The binder covers a sheet-like face of UPF0248 protein YN1551_2990 from Saccharolobus islandicus, where hydrophobic side chains lie bordered by loops, a helical segment and several basic residues. The binder is a nanobody, numbered sequentially along its chain. All structures and binding outcomes here are computed predictions, and none comes from an assay.

Target sequence: MKIKDAVNMIRWEYREKIDDYVIIIIDRLTENGLKEISFSELDAVDNNYLYLKSEENTVIPLHRVLMIKRKSDNALIWKR

Starting nanobody: QVQLVESGGGLVQAGGSLRLSCAASGFTSSIYFTGWYRQAPGKQRELVAAILGGVITTYGDSVKGRFTISRGNAKNTVYLQMNSLSVEDTAVYYCARQELDDDGGDIESEYIYWGQGTQVTVSS

Co-folded model of the target and the binder:
Amino acid sequence: MKIKDAVNMIRWEYREKIDDYVIIIIDRLTENGLKEISFSELDAVDNNYLYLKSEENTVIPLHRVLMIKRKSDNALIWKR
Amino acid sequence: QVQLVESGGGLVQAGGSLRLSCAASGFTSSIYFTGWYRQAPGKQRELVAAILGGVITTYGDSVKGRFTISRGNAKNTVYLQMNSLSVEDTAVYYCARQELDDDGGDIESEYIYWGQGTQVTVSS
Repeated sequence: MKIKDAVNMIRWEYREKIDDYVIIIIDRLTENGLKEISFSELDAVDNNYLYLKSEENTVIPLHRVLMIKRKSDNALIWKR
Repeated sequence: QVQLVESGGGLVQAGGSLRLSCAASGFTSSIYFTGWYRQAPGKQRELVAAILGGVITTYGDSVKGRFTISRGNAKNTVYLQMNSLSVEDTAVYYCARQELDDDGGDIESEYIYWGQGTQVTVSS
């Protein structure tokens, strides 16, 4: 499954529990090189980017995405 | 030469525990997945657990709450603690390491290295 399809599936199927899902990306500014992004921060996705709801209109390339997980039980939803 | 060596498999009674180890050598990347997969006869290989960057742990649905993946202090060994084992956990368990080659945060290439596997057999 492509990452865009996985993101859209989660936003459609789990919209009532969207705060339980997170995206893990590469981020060299952090201590471990990783950053967690909640699905509640997500505005949109296309073939190339995640678009966040932030006041800075943050855009994240999809090829930085490493995994999607569910926080409540650490279930692996999608992995590269 | 890169290498992954599994150990800790064996025969155990249902309800018992085992701890699998995966020792890695020859790898140089800083961000990578290490995971445990398993394959029972006649079934597809399935992800059991994965750890990303030594800190972010995830689990397959069938093992949540029973298995724990962790990385040792030396950072070259990953463990799978398996508790409350049942006959359905009988399989060959494989350690796998997914190398991620990034350039400035962009993933350029990836490759998965596999261990040779260790048998876990759970008897009733």

At the start, the nanobody's CDR2 lies across target Ile24, Leu34 and Met67, CDR1 meets target Ile26 and Leu66, and an acidic CDR3 reaches target Arg28, Arg64 and Arg80. This design is the first lead.

The first mutant carries L100T and I107W in CDR3, which are predicted to make it bind worse. Thr100 still touches target Leu66, while Trp107 keeps target Arg80 but leaves Leu66 for His63 and Trp78. Thinner hydrophobic cover over target Leu66 may be the cost, though the two mutations cannot be separated.

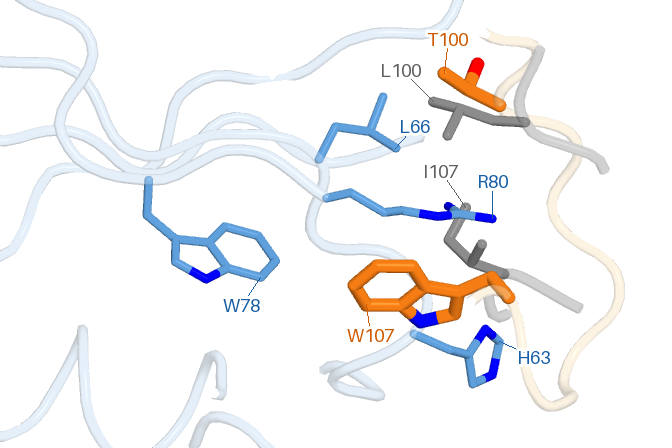
L100T and I107W beside target His63, Leu66, Trp78 and Arg80, with old side chains gray, new ones orange and target residues blue. Only one of the repeated predictions is pictured each time, with dashes for its possible hydrogen bonds; only those that persist from model to model count as bonds in the text.

The modeled complex suggests that G53N with E110D tightens binding. In CDR2, Gly53 has no lasting contact, whereas Asn53 hydrogen-bonds to the backbone of target Asn32 and rests against target Leu34. In CDR3, the shorter Asp110 preserves the salt bridge to target Arg80. The new contacts make Asn53 the likelier contributor, and both mutations are carried forward.

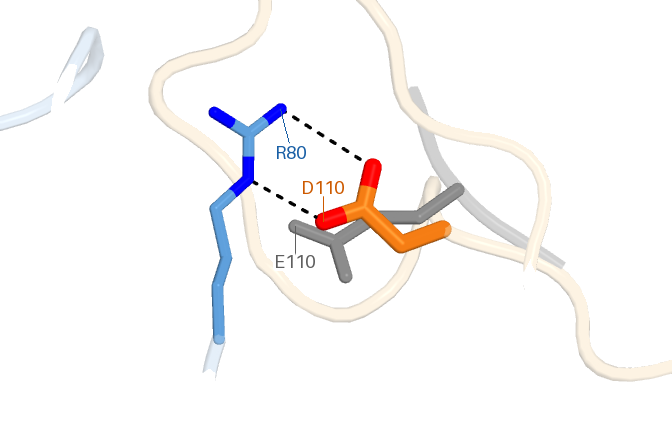
E110D beside target Arg80.

Relative to the current lead, I31H with D102E seems to favor complex formation in the model. His31 in CDR1 keeps the isoleucine's contact with target Ile26 and adds target Gly33. Glu102 in CDR3 only grazes target Ile26 and Arg28, giving up the aspartate's salt bridge, while binder Val55 gains target Asn32. These mixed changes do not clearly explain the gain, but the mutant becomes the lead.

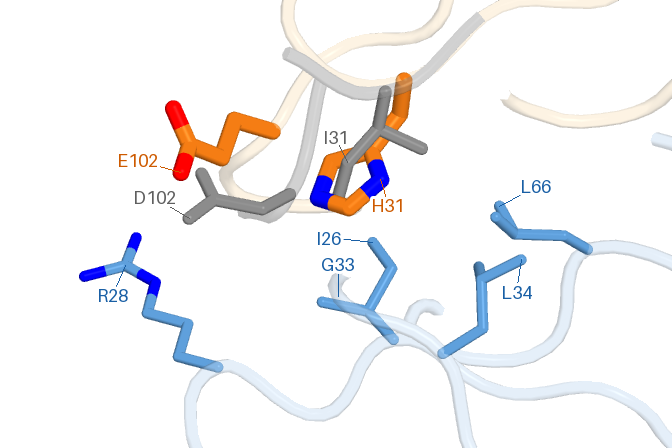
I31H and D102E among target Ile26, Arg28, Gly33, Leu34 and Leu66.

In silico, the affinity of the H31I and I107P mutant is on par with the current lead, which stays. Ile31 loses the histidine's hold on target Ile26 and only brushes Gly33, Leu34 and Leu66. Pro107 meets target Arg80 as isoleucine does, and a backbone hydrogen bond to that arginine passes from binder Asp101 to Gly104.

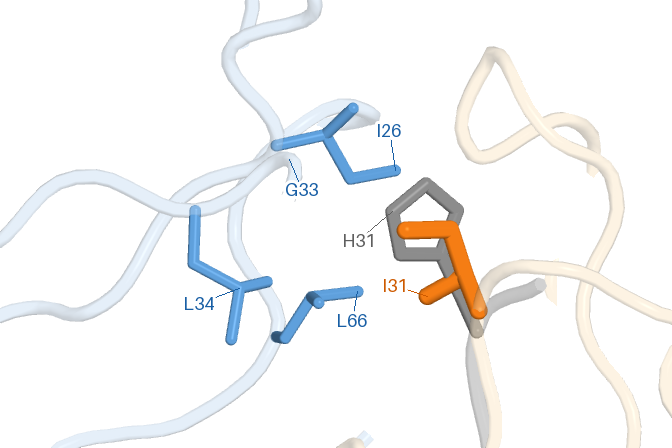
H31I among target Ile26, Gly33, Leu34 and Leu66.

N53L with G104S is a large predicted loss for binding. Leu53 still lies against target Leu34, but its side chain cannot hydrogen-bond to target Asn32. Binder His31 and Leu52 also lose contacts, suggesting a disturbance across CDR1 and CDR2. Ser104 in CDR3, like the glycine before it, scarcely reaches the target.

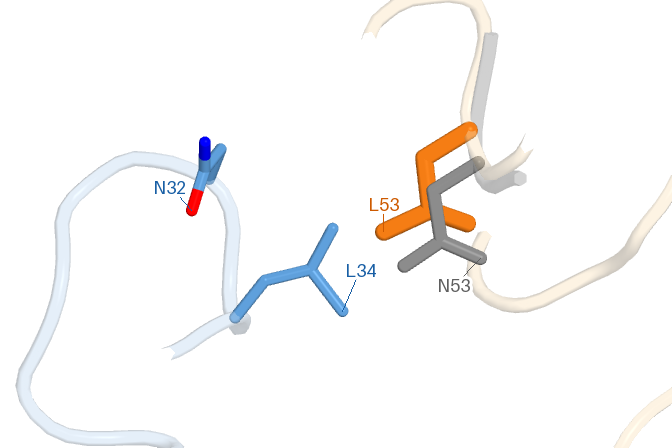
N53L beside target Asn32 and Leu34.

The H31I and L100I mutant, set against the current lead, is predicted to be an equivalent binder and is not kept. Ile31 retains target Ile26 and trades Gly33 for Leu34, while Ile100 covers target Leu66 and Arg80 as leucine does. Binder Asn53 loses its hydrogen bond, and a salt bridge from framework Asp61 to target Arg70 may compensate.

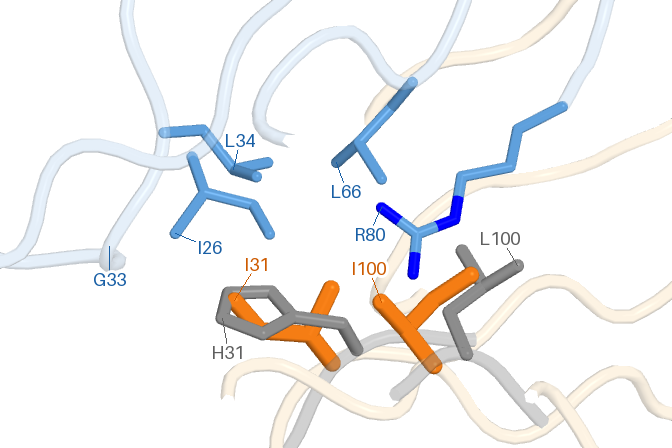
H31I and L100I with target Ile26, Gly33, Leu34, Leu66 and Arg80.

With F33Y and I107W, the nanobody is expected to bind no differently, so the lead stands. Tyr33 in CDR1 keeps the ring's contacts with target Met67 and Lys79 and adds a hydrogen bond to the backbone of target Leu66. Trp107 loses target Arg80 and finds no stable partner. The effects may cancel, or both may be small.

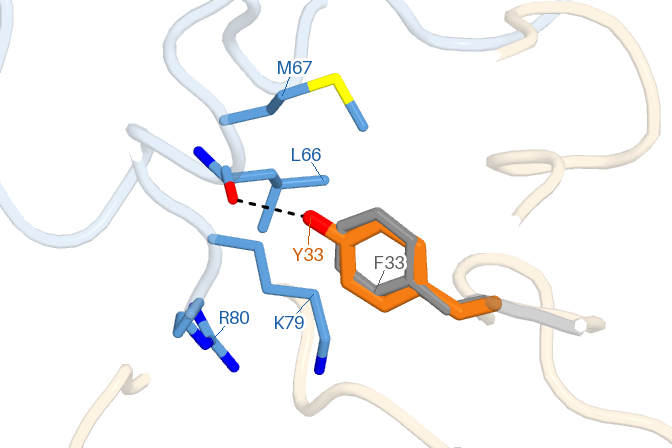
F33Y among target Leu66, Met67, Lys79 and Arg80.

The modeled complex suggests that L100W with I107D greatly loosens binding. Trp100 keeps target Leu66 but exchanges Arg80 for Ile26, and binder His31 loses its own contacts with target Ile26 and Gly33. Asp107 fails to engage target Arg80 despite its complementary charge. The bulky indole may crowd CDR1 just as the arginine loses two nonpolar neighbors.

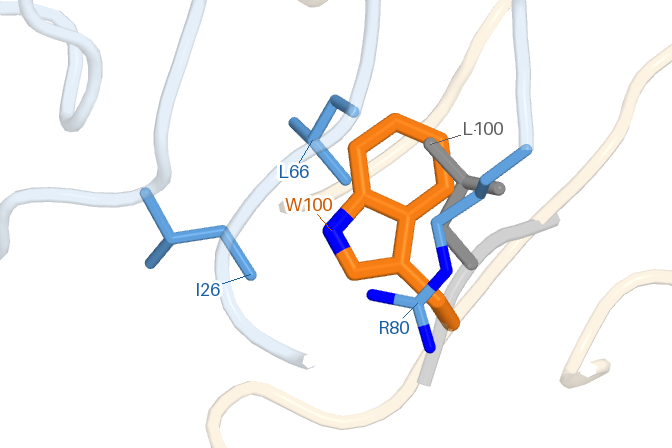
L100W beside target Ile26, Leu66 and Arg80.

Relative to the current lead, I56F with T58A in CDR2 seems to leave predicted complex formation unaffected, and neither is kept. Phe56 holds target Ile24 and Leu34 but swaps Met67 and Lys69 for Glu36. Ala58 retains target Met67 and Leu76 and releases Lys69. The hydrophobic patch remains covered, which may explain the tolerance.

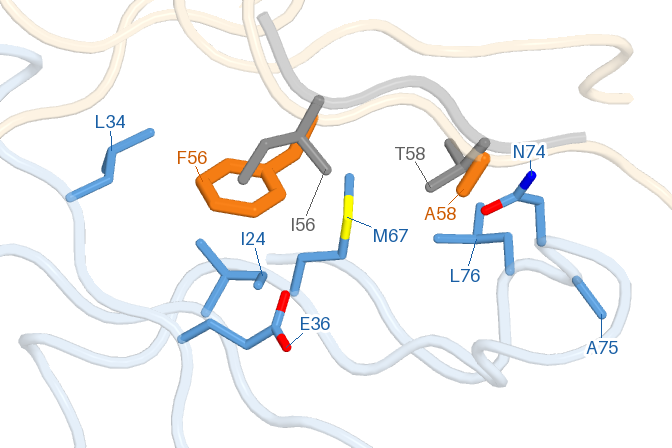
I56F and T58A with target Ile24, Leu34, Glu36, Met67 and Leu76.

In silico, the affinity of the H31A and L52Y mutant declines sharply. Ala31 loses target Ile26 and Gly33. In CDR2, Leu52 sits among target Ile24, Leu34, Leu66 and Met67, of which Tyr52 keeps only Leu34 and Leu66, and binder Asn53 also disengages. Tyrosine plausibly fits this hydrophobic site poorly, although the shortened side chain at position 31 may share the blame.

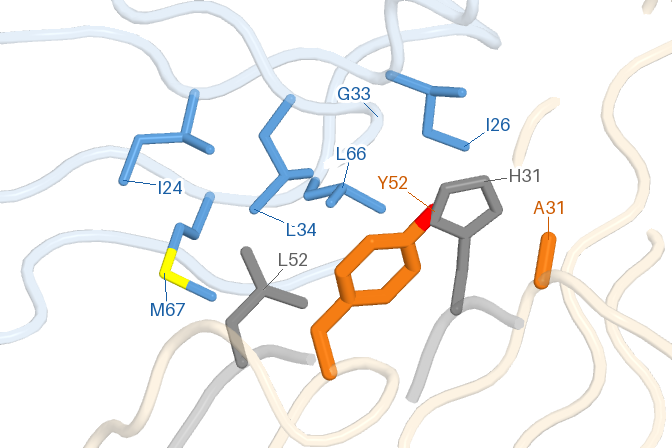
H31A and L52Y among target Ile24, Ile26, Gly33, Leu34, Leu66 and Met67.

N53L with D103N is a heavy loss for computed binding. Asn103 in CDR3 gains a hydrogen bond to target Arg28, where aspartate only skims target His63. Leu53 again keeps target Leu34 without bonding to Asn32, and binder Leu52 again loses target Ile24. Two large declines with different partner mutations point toward N53L as the cause.

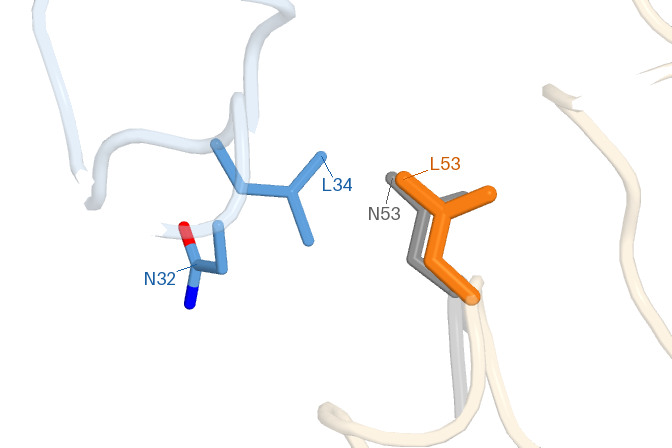
N53L with target Asn32 and Leu34.

The N53T and I107D mutant, set against the current lead, is probably a weaker binder in the model. Thr53 is polar, yet it misses the backbone of target Asn32 and hardly reaches Leu34. Asp107 again gives up the contact with target Arg80. Either loss could contribute.

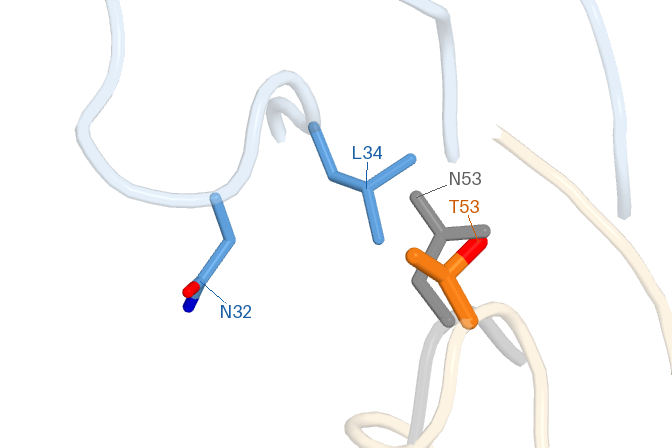
N53T beside target Asn32 and Leu34.

Together, L100I and I107P are predicted to make the nanobody bind better, and both join the lead. The side chains keep their partners: target Leu66 and Arg80 for position 100, and Arg80 for position 107. The backbones of binder Gly104 and Gly105 now hydrogen-bond to target Arg80 in place of binder Asp101, and Gly105 also bonds to the backbone of target His63. Branched isoleucine and rigid proline may settle CDR3 into this shape. Each was neutral alongside H31I, so the gain may need both, or may depend on keeping His31.

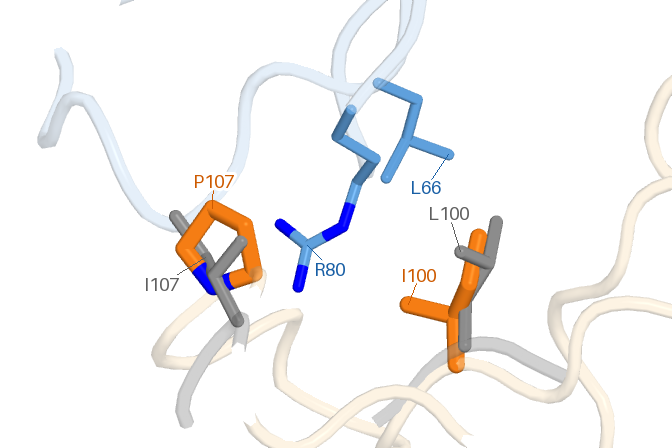
L100I and I107P beside target Leu66 and Arg80.

The modeled complex suggests that H31I with G105E does not change binding, and the lead is retained. Ile31 keeps target Ile26 and exchanges Gly33 for Leu34 and Leu66. Glu105 in CDR3 loses the glycine's backbone bonds to target His63 and Arg80. Binder Gly104 and Asp101 take up those partners, and Glu102 forms a salt bridge with target Arg28, perhaps balancing the loss.

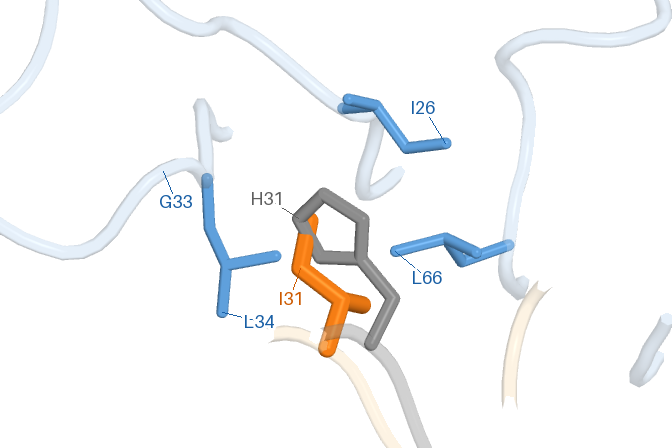
H31I with target Ile26, Gly33, Leu34 and Leu66.

The best design overall carries I31H, G53N, L100I, D102E, I107P and E110D. It is predicted to bind far better than the start, with a confidently modeled interface.

Final nanobody: QVQLVESGGGLVQAGGSLRLSCAASGFTSSHYFTGWYRQAPGKQRELVAAILNGVITTYGDSVKGRFTISRGNAKNTVYLQMNSLSVEDTAVYYCARQEIDEDGGDPESDYIYWGQGTQVTVSS

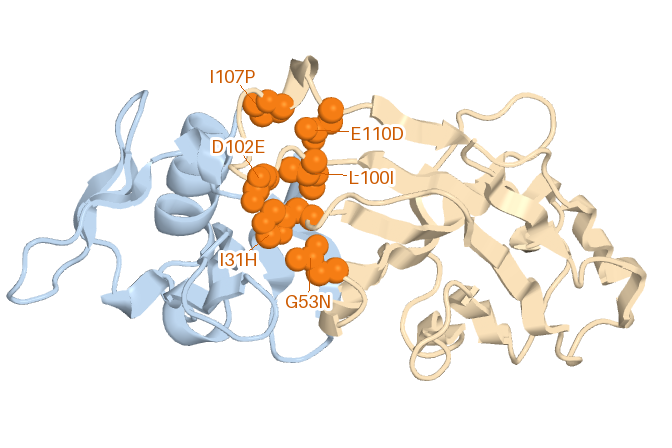
The final complex, with the target pale blue, the binder pale orange and side chains that differ from the start as orange spheres.

For this target, the predictions favor a hydrophobic center with a polar rim. Binder Phe33, Leu52, Ile56 and Thr58 cover the target's strands, with Tyr33 or the Phe56 and Ala58 pair tolerated in the mutants tried, while Tyr59 pairs backbone to backbone with target Asn74 and Leu76. Asparagine is preferred at binder position 53, beside target Asn32, although its hydrogen bond can lapse without a net penalty. Position 31 accepts histidine or isoleucine. In CDR3, the favored arrangement surrounds target Arg80 with Ile100, Pro107, backbone hydrogen bonds and an acid at position 110. The predictions argue against leucine at 53 and, less firmly, threonine there. They also disfavor the combinations that put tyrosine at 52 with alanine at 31, tryptophan at 100 with aspartate at 107, or threonine at 100 with tryptophan at 107.